Mutational analysis of a nanobody designed against a bacterial DUF3892 protein

The target was a bacterial DUF3892 domain-containing protein.

Target sequence: MADRPVRQTGKDRDGDITSLADEGQRWSPIPKWRAIQDIENGSHTYYVPWLSGRTEIRVITTATGAKHLRTDRDATTRNNLEDLPNP

Starting nanobody, numbered sequentially along the chain: QVQLQESGGGLVQAGGSLKLSCTASGLTFSRVDMGWFRQIARKKREFVASISSSGSITNYLDSVKGRFIISRDDAKNTLYLQMNSLKPEDTAVYYCAAESVTGGGFYFSLELYWGQGTQVTVSS

Co-folded model of the target and the binder:
């Protein structure tokens, strides 16, 4: 089991995470579906190494059954993956 | 080019105080989270304190809570660490860090920048 820092994300037009990355690492990049599989089967953990404190990346299932990646701070109006600044 | 420069380190007796400064250039200071880390030789850098870009959210290592105060002055592009009630175990090289996000559209990248460090030595 490897604990993987995520410093880059891919996003679609709606701002939903499509891939996780840490440039320079052999595991990087990884598509969303593989990251979800890793998390759900316990093979790897993913986190955002924010200076103010790391946030865990978790799988959230919507009411329609769709799966998304969220940080463990998403219980508030602040979502660290969605809160990464837009240029 | 991002540059961070720490100052204010030195030798101080236990129970004393120091105030560290870190000046930043090459980034939009008001838009980045900042922090302080410390390192004893041959050990990994240890988180000490952080402050959000707005200044409204601060975090501290448990062992420094109540003794250290992080602050920022966006007009001067300067980060501070007020260190009070210093203990010998606070002896370390203190590093300033800045967190920036780059990229756009369908790709975002989190970047972390470091200063050169300033030595703090607390004598017993």
């Amino acid at each position: 089991m490897a604990d993987r820092p995520v410093r880059q994300t891919g996003k679609d037009r709606d701002g939903d995470i499509t891939s996780l990355a840490d440039e320079g690492q052999r595991w990087s990049p990884i598509p969303k579906w593989r990251a979800i599989q890793d998390i759900e089967n316990g093979s790897h953990t993913y986190y955002v190494p924010w200076l103010s404190g790391r946030t865990e990346i978790r799988v959230i299932t919507t009411a329609t059954g769709a799966k998304h990646l969220r940080t463990d701070r998403d219980a508030t109006t602040r979502n660290n993956l969605e809160d990464l600044p837009n240029p | 080019q991002v540059q961070l420069q720490e100052s204010g380190g030195g030798l101080v007796q236990a129970g004393g105080s120091l105030k560290l400064s870190c000046t930043a250039s090459g980034l939009t200071f008001s838009r980045v989270d900042m922090g302080w880390f410390r390192q004893i030789a041959r050990k990994k850098r240890e988180f000490v304190a952080s402050i959000s870009s707005s200044g409204s959210i601060t975090n501290y290592l448990d062992s420094v809570k109540g003794r250290f105060i992080i602050s920022r002055d966006d007009a001067k592009n300067t980060l501070y660490l007020q260190m009070n009630s210093l203990k010998p175990e606070d002896t370390a090289v203190y590093y300033c860090a800045a967190e920036s996000v780059t990229g756009g559209g369908f790709y975002f990248s989190l970047e972390l920048y470091w200063g050169q460090g300033t030595q703090v030595t607390v004598s017993s």

All structures and effects on binding were computed by a model rather than measured.

(1) The first mutant, p.Asp33Ala with p.Leu112His, was more likely to bind than the starting nanobody, by the model. In CDR1, Asp33 had grazed target Leu51 and Ser52, whereas alanine grazed only the leucine. In CDR3, His112 rested against target Leu51 like its predecessor. Removing a charge beside a hydrophobic residue may have helped, but the contacts did not explain the gain, since hydrogen bonds to target Gln8 and Ser52 were lost. This mutant became the incumbent.

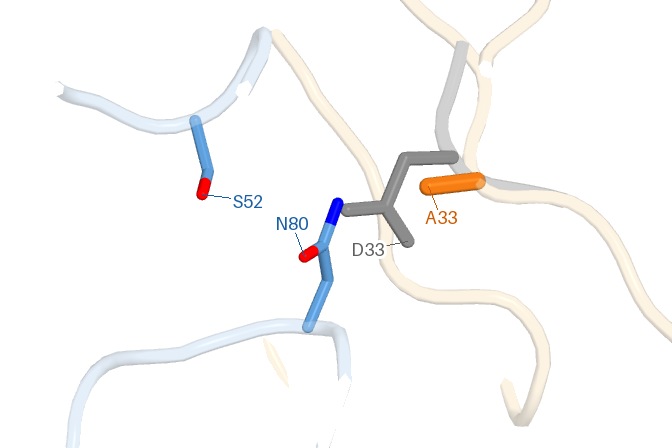
Mutation p.Asp33Ala, with the old side chain in gray, the new one in orange, and target Ser52 and Asn80 in blue. Throughout, dashed lines are the polar contacts of just the one model drawn; the text counts only contacts that most of the models share.

(2) Combining p.Ser50Asn with p.Phe106Arg was predicted to destabilize the complex severely. Ser50 in CDR2 had lain against target Ser52, and Phe106 in CDR3 had shared a backbone hydrogen bond with target Lys11. The mutant could not be placed reliably, so repulsion of the arginine by target Lys11 and Arg13 remained a conjecture.

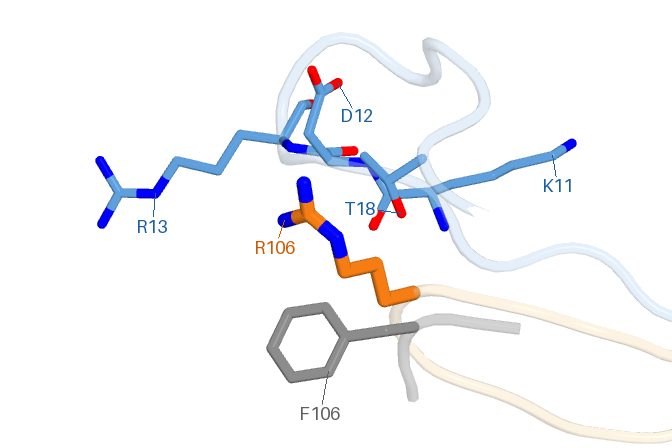
Mutation p.Phe106Arg overlaid on the incumbent's pose, near target Lys11, Asp12 and Arg13.

(3) The CDR3 mutant carrying p.Phe106Tyr, p.Tyr107Ser and p.Phe108Leu was far inferior by the score. Nanobody residues 106 and 108 had paired with a target strand through backbone hydrogen bonds to its Lys11 and Thr9. No dependable binding mode remained, perhaps because the rings at 107 and 108 had supported that pairing.

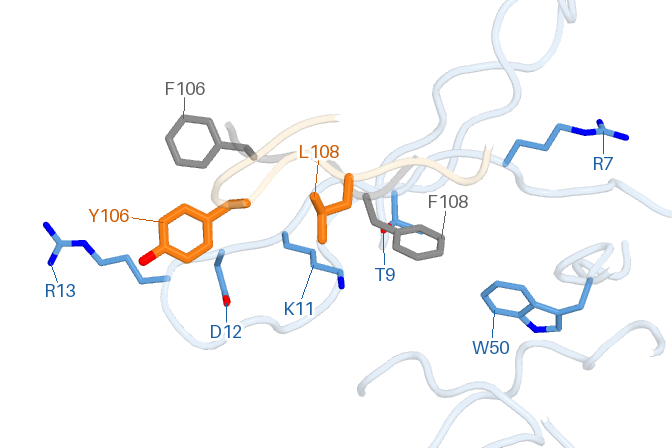
Mutations p.Phe108Leu and p.Phe106Tyr on the incumbent's pose, with target Thr9, Lys11 and Trp50.

(4) With p.Ala33Leu and p.Leu110Pro, binding became much less likely, by the model. Nanobody Leu110 had contacted target Arg7, Pro49 and Trp50 and formed a backbone hydrogen bond with that arginine. Proline lacks an amide hydrogen and constrains the backbone, which may explain why the pose became uncertain, although Leu33 could also have crowded target Leu51.

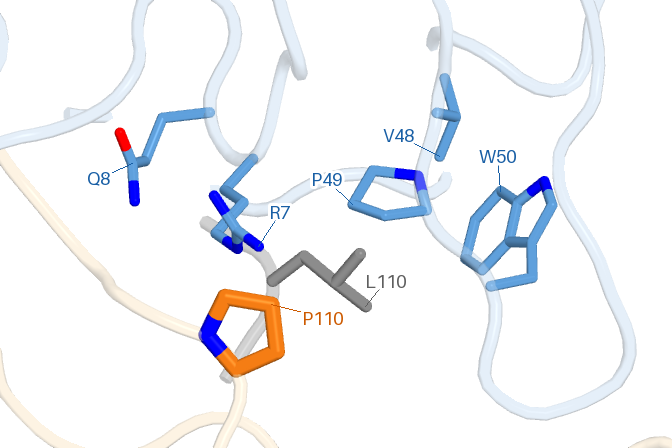
Mutation p.Leu110Pro beside target Arg7, Pro49 and Trp50.

(5) Together, p.Ser52Asn, p.Ser54Gly and p.Phe108Tyr were predicted to destabilize the complex greatly. Neither CDR2 serine had made a consistent contact, while nanobody Phe108 had leaned on target Thr9. An added hydroxyl at 108 or a looser CDR2 might have been responsible, but no trustworthy structure emerged to distinguish them.

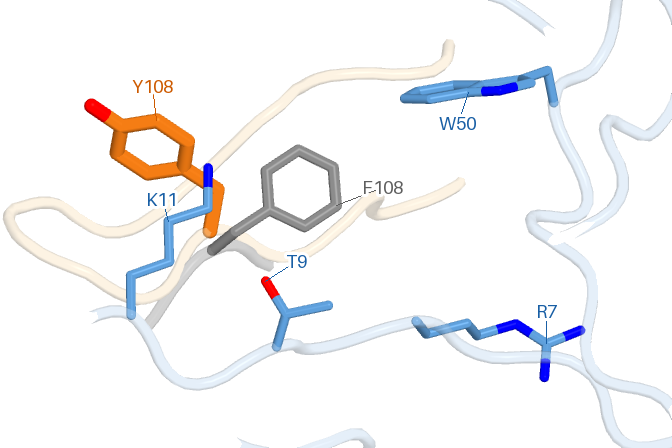
Mutation p.Phe108Tyr on the incumbent's pose, among target Arg7, Thr9, Lys11 and Trp50.

(6) The combination of p.Ser50Val, p.Asn59Asp and p.Ser109Asp proved far inferior by the score. Nanobody Ser50 and Asn59 had bordered target Ser52, and Ser109 had brushed target Arg7 and Gln8. The model found no convincing arrangement, possibly because two new carboxylates would have had to shed water without gaining suitable partners.

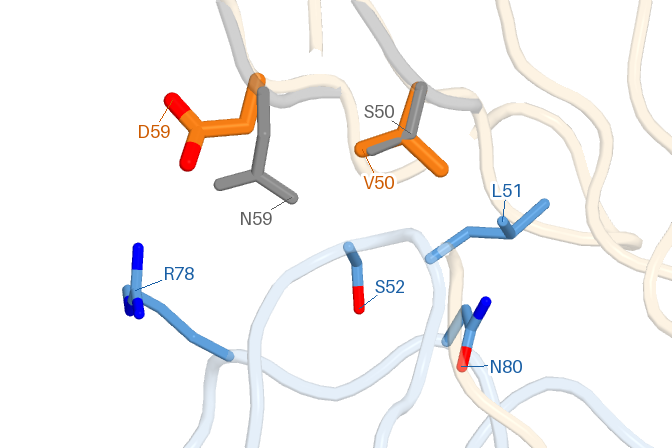
Mutations p.Asn59Asp and p.Ser50Val on the incumbent's pose, near target Ser52, Arg78 and Asn80.

(7) Introducing p.Gly35Tyr, p.Ser50Leu and p.Phe108Trp was predicted to stabilize the complex. Where glycine had offered no side chain, Tyr35 in CDR1 covered target Leu51 and Ser52 and hydrogen-bonded to the latter's backbone. Nanobody Trp108 kept its contacts with target Thr9, and its larger ring also reached target Arg7, Lys11 and Val48. Leu50 touched target Ser52 less than serine had, suggesting that the aromatics supplied the gain, though neither was tested alone. All three mutations were carried forward.

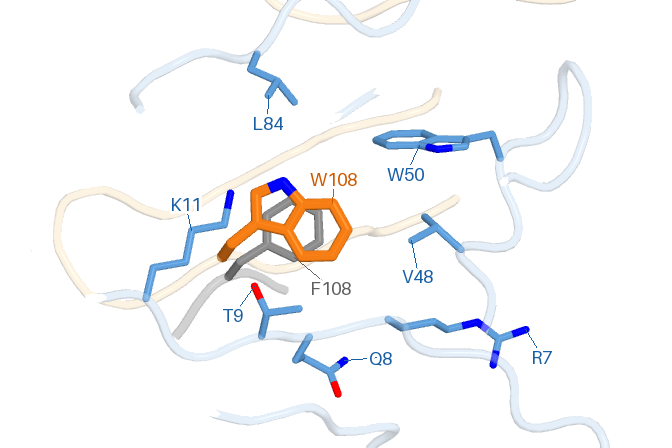
Mutation p.Phe108Trp among target Arg7, Thr9, Lys11 and Val48.

(8) The p.Ser53Asn and p.Val101Tyr mutant was about level with the incumbent by the score. Val101 in CDR3 had nestled against target Trp50, Leu84 and Pro85; tyrosine instead met target Leu81 and Leu84 and hydrogen-bonded to target Thr9. Nanobody residue 53 lost a marginal contact with target Asp83. Gains and losses apparently cancelled, and neither mutation was kept.

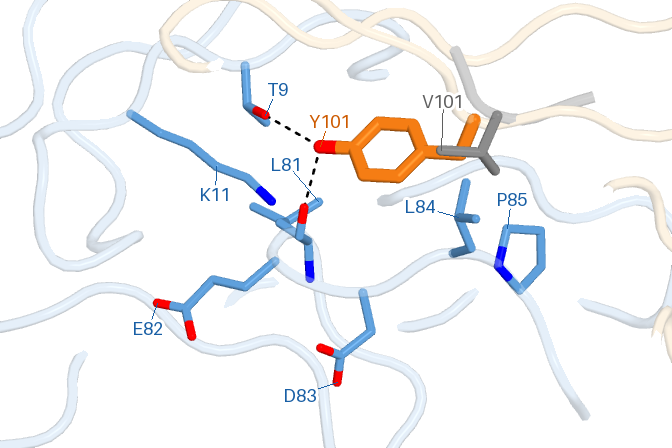
Mutation p.Val101Tyr with target Thr9, Leu81, Leu84 and Pro85.

(9) Pairing p.Ser52Ile with p.Phe106Ser made binding less likely, by the model. Nanobody residue 52 gave up its packing against target Leu81. Residue 106 lost both its backbone bond to target Lys11 and its packing along target Lys11 to Arg13. The nanobody shifted, consistent with a loosened strand pairing.

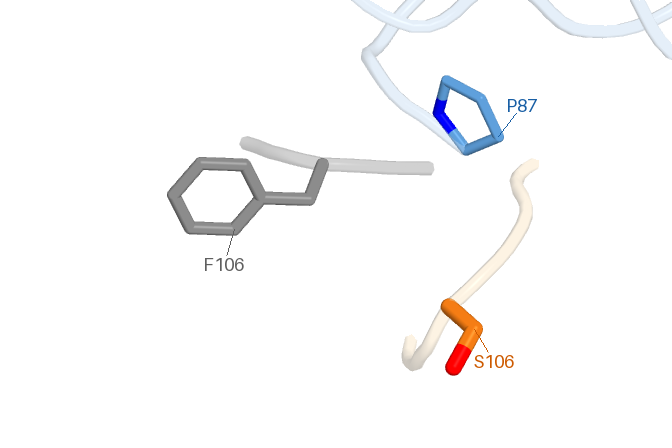
Mutation p.Phe106Ser near target Pro87, with the incumbent overlaid on the mutant's pose.

(10) For p.Tyr107Trp with p.Ser109Asp, the prediction was a strongly destabilized complex. Both original residues had sat by target Gln8, the tyrosine more closely, and the mutant's position was unresolved. Aspartate at 109 had now accompanied two steep declines, hinting that it was unsuitable despite the nearby target Arg7.

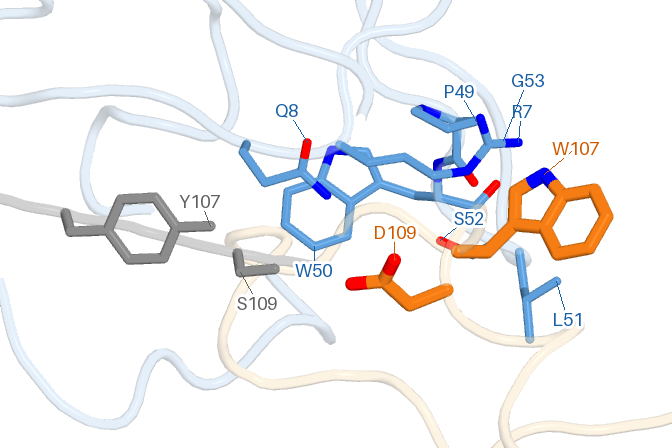
Mutations p.Tyr107Trp and p.Ser109Asp on the incumbent's pose, beside target Arg7 and Gln8.

(11) A mutant bearing p.Tyr107Gly and p.Leu110Ala was far less likely to bind, by the model. The mutations removed the ring against target Gln8 and most of the side chain against target Arg7, Pro49 and Trp50. Lost packing and a more flexible CDR3 may explain why no credible complex was obtained.

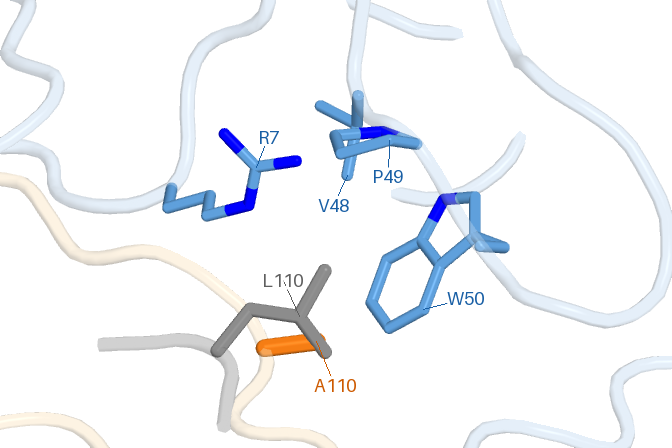
Mutation p.Leu110Ala on the incumbent's pose, with target Arg7, Pro49 and Trp50.

(12) The pair p.Gly103Ile and p.Tyr107Ile was far superior by the score. In CDR3, Gly103 had made no lasting contact, whereas isoleucine settled against the nonpolar ring of target Pro85. Residue 107 left target Gln8 and only skimmed target Thr9 and Gly10. The new hydrophobic contact and the strand preference of β-branched Ile107 may both have contributed. Both mutations entered the incumbent.

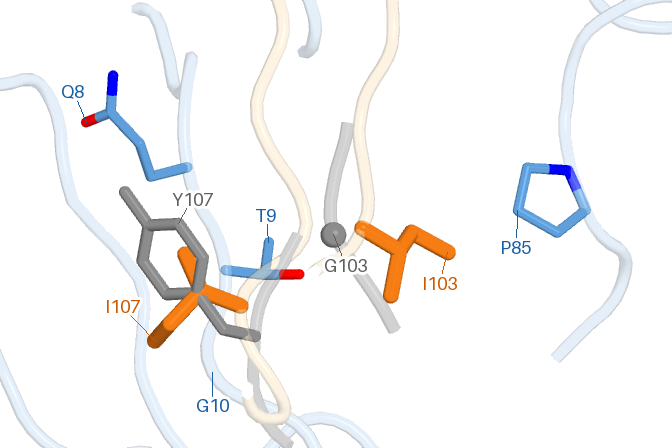
Mutations p.Tyr107Ile and p.Gly103Ile with target Gln8, Thr9, Gly10 and Pro85.

(13) Mutations p.Tyr35Leu and p.Ser53Ala left the predicted stability of the complex essentially unchanged. Leu35 still covered target Leu51, while nanobody Phe47 took over the contact with target Ser52, perhaps compensating. Ala53, like serine, scarcely reached target Asp83. The incumbent was retained.

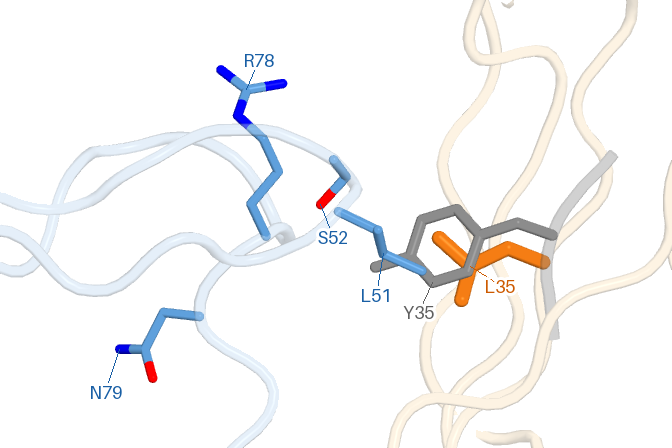
Mutation p.Tyr35Leu beside target Leu51 and Ser52.

(14) With p.Glu99Asp and p.Phe106Leu, the nanobody was much less likely to bind, by the model. Asp99 in CDR3 preserved the packing against target Trp50 and Leu51 and the hydrogen bond to the latter's backbone. Leu106 kept its backbone bond but lost the packing along target Lys11 to Arg13. The pose moved, possibly to accommodate the shorter acid, and nanobody Trp108 parted from target Arg7.

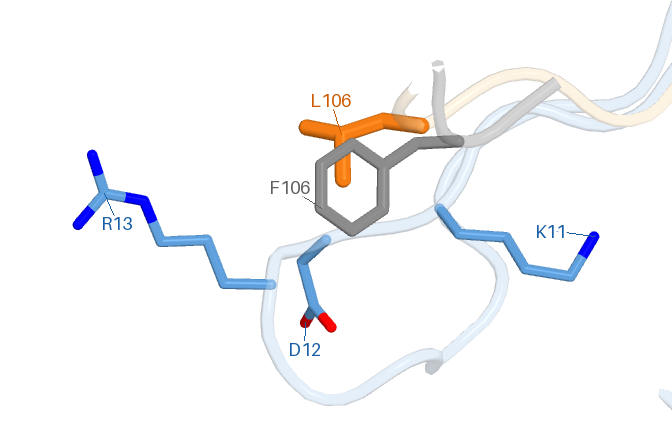
Mutation p.Phe106Leu next to target Lys11, Asp12 and Arg13.

(15) The p.Asn59Gln and p.Leu110Ser mutant was greatly inferior by the score. Nanobody Asn59 had made no persistent contact in the incumbent, so the likelier cause was a small polar residue replacing the leucine against target Pro49 and Trp50. No reliable structure was available to confirm this.

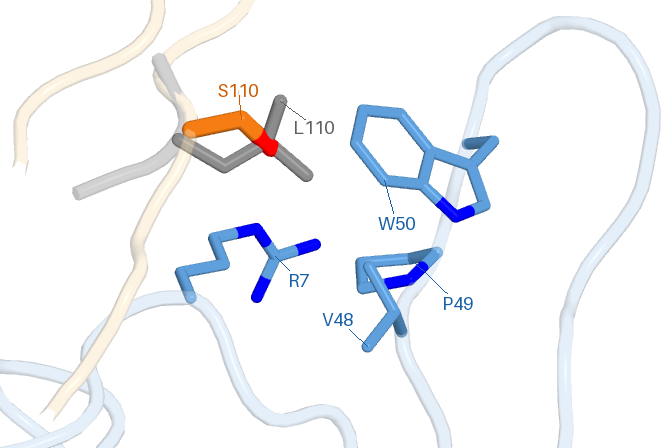
Mutation p.Leu110Ser on the incumbent's pose, near target Arg7, Pro49 and Trp50.

(16) Combining p.Ser54Arg with p.Phe106Asn was predicted to stabilize the complex. Unlike serine, Arg54 in CDR2 engaged target Asp83, through packing and a hydrogen bond from its own backbone, and nanobody Ser53 added another such bond. Asn106 gave up the ring's packing but kept the backbone pairing with target Lys11, while nanobody Trp108 gained a hydrogen bond to the backbone of target Pro85. The new bonds plausibly outweighed the loss, and both mutations were kept.

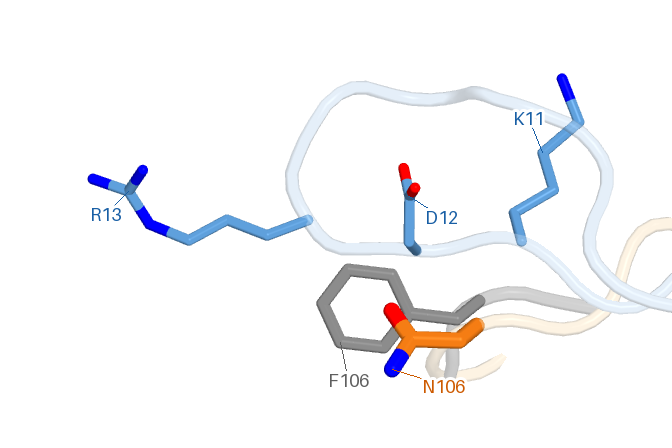
Mutation p.Phe106Asn beside target Lys11, Asp12 and Arg13.

Mutant 16 was the best design overall and, by the model, far more likely to bind than the starting nanobody, with a confidently predicted interface. It carried p.Asp33Ala, p.Gly35Tyr, p.Ser50Leu, p.Ser54Arg, p.Gly103Ile, p.Phe106Asn, p.Tyr107Ile, p.Phe108Trp and p.Leu112His.

Final sequence: QVQLQESGGGLVQAGGSLKLSCTASGLTFSRVAMYWFRQIARKKREFVALISSRGSITNYLDSVKGRFIISRDDAKNTLYLQMNSLKPEDTAVYYCAAESVTIGGNIWSLEHYWGQGTQVTVSS

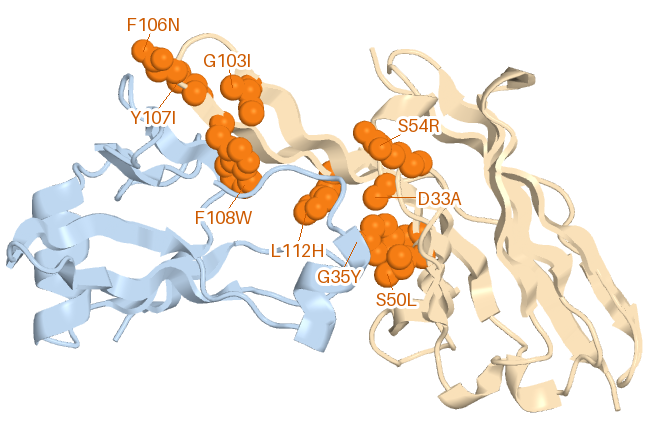
The final complex, with the target in pale blue, the nanobody in pale orange and the mutated side chains as orange spheres.

Because no mutation was tested alone, the preferences at each position were inferred. The predictions favored a CDR3 whose backbone at 106, 108 and 110 paired with target Lys11, Thr9 and Arg7, with tryptophan at 108, leucine at 110 and isoleucine at 107. A ring at 106 was dispensable in at least one combination. They also favored enclosing target Leu51 with nanobody Phe37, Glu99, His112, Trp114 and a bulky residue at 35, either tyrosine or leucine. Hydrophobic side chains at 101 and 103 suited the surface around target Pro85, while nanobody Ser53 and Arg54 supplied hydrogen bonds to target Asp83.

The predictions disfavored combinations that put proline or a small residue at 110, aspartate at 99 or 109, leucine or tyrosine at 108, or glycine, serine or tryptophan at 107. Overall, they favored preserving the backbone pairing while adding contacts around it.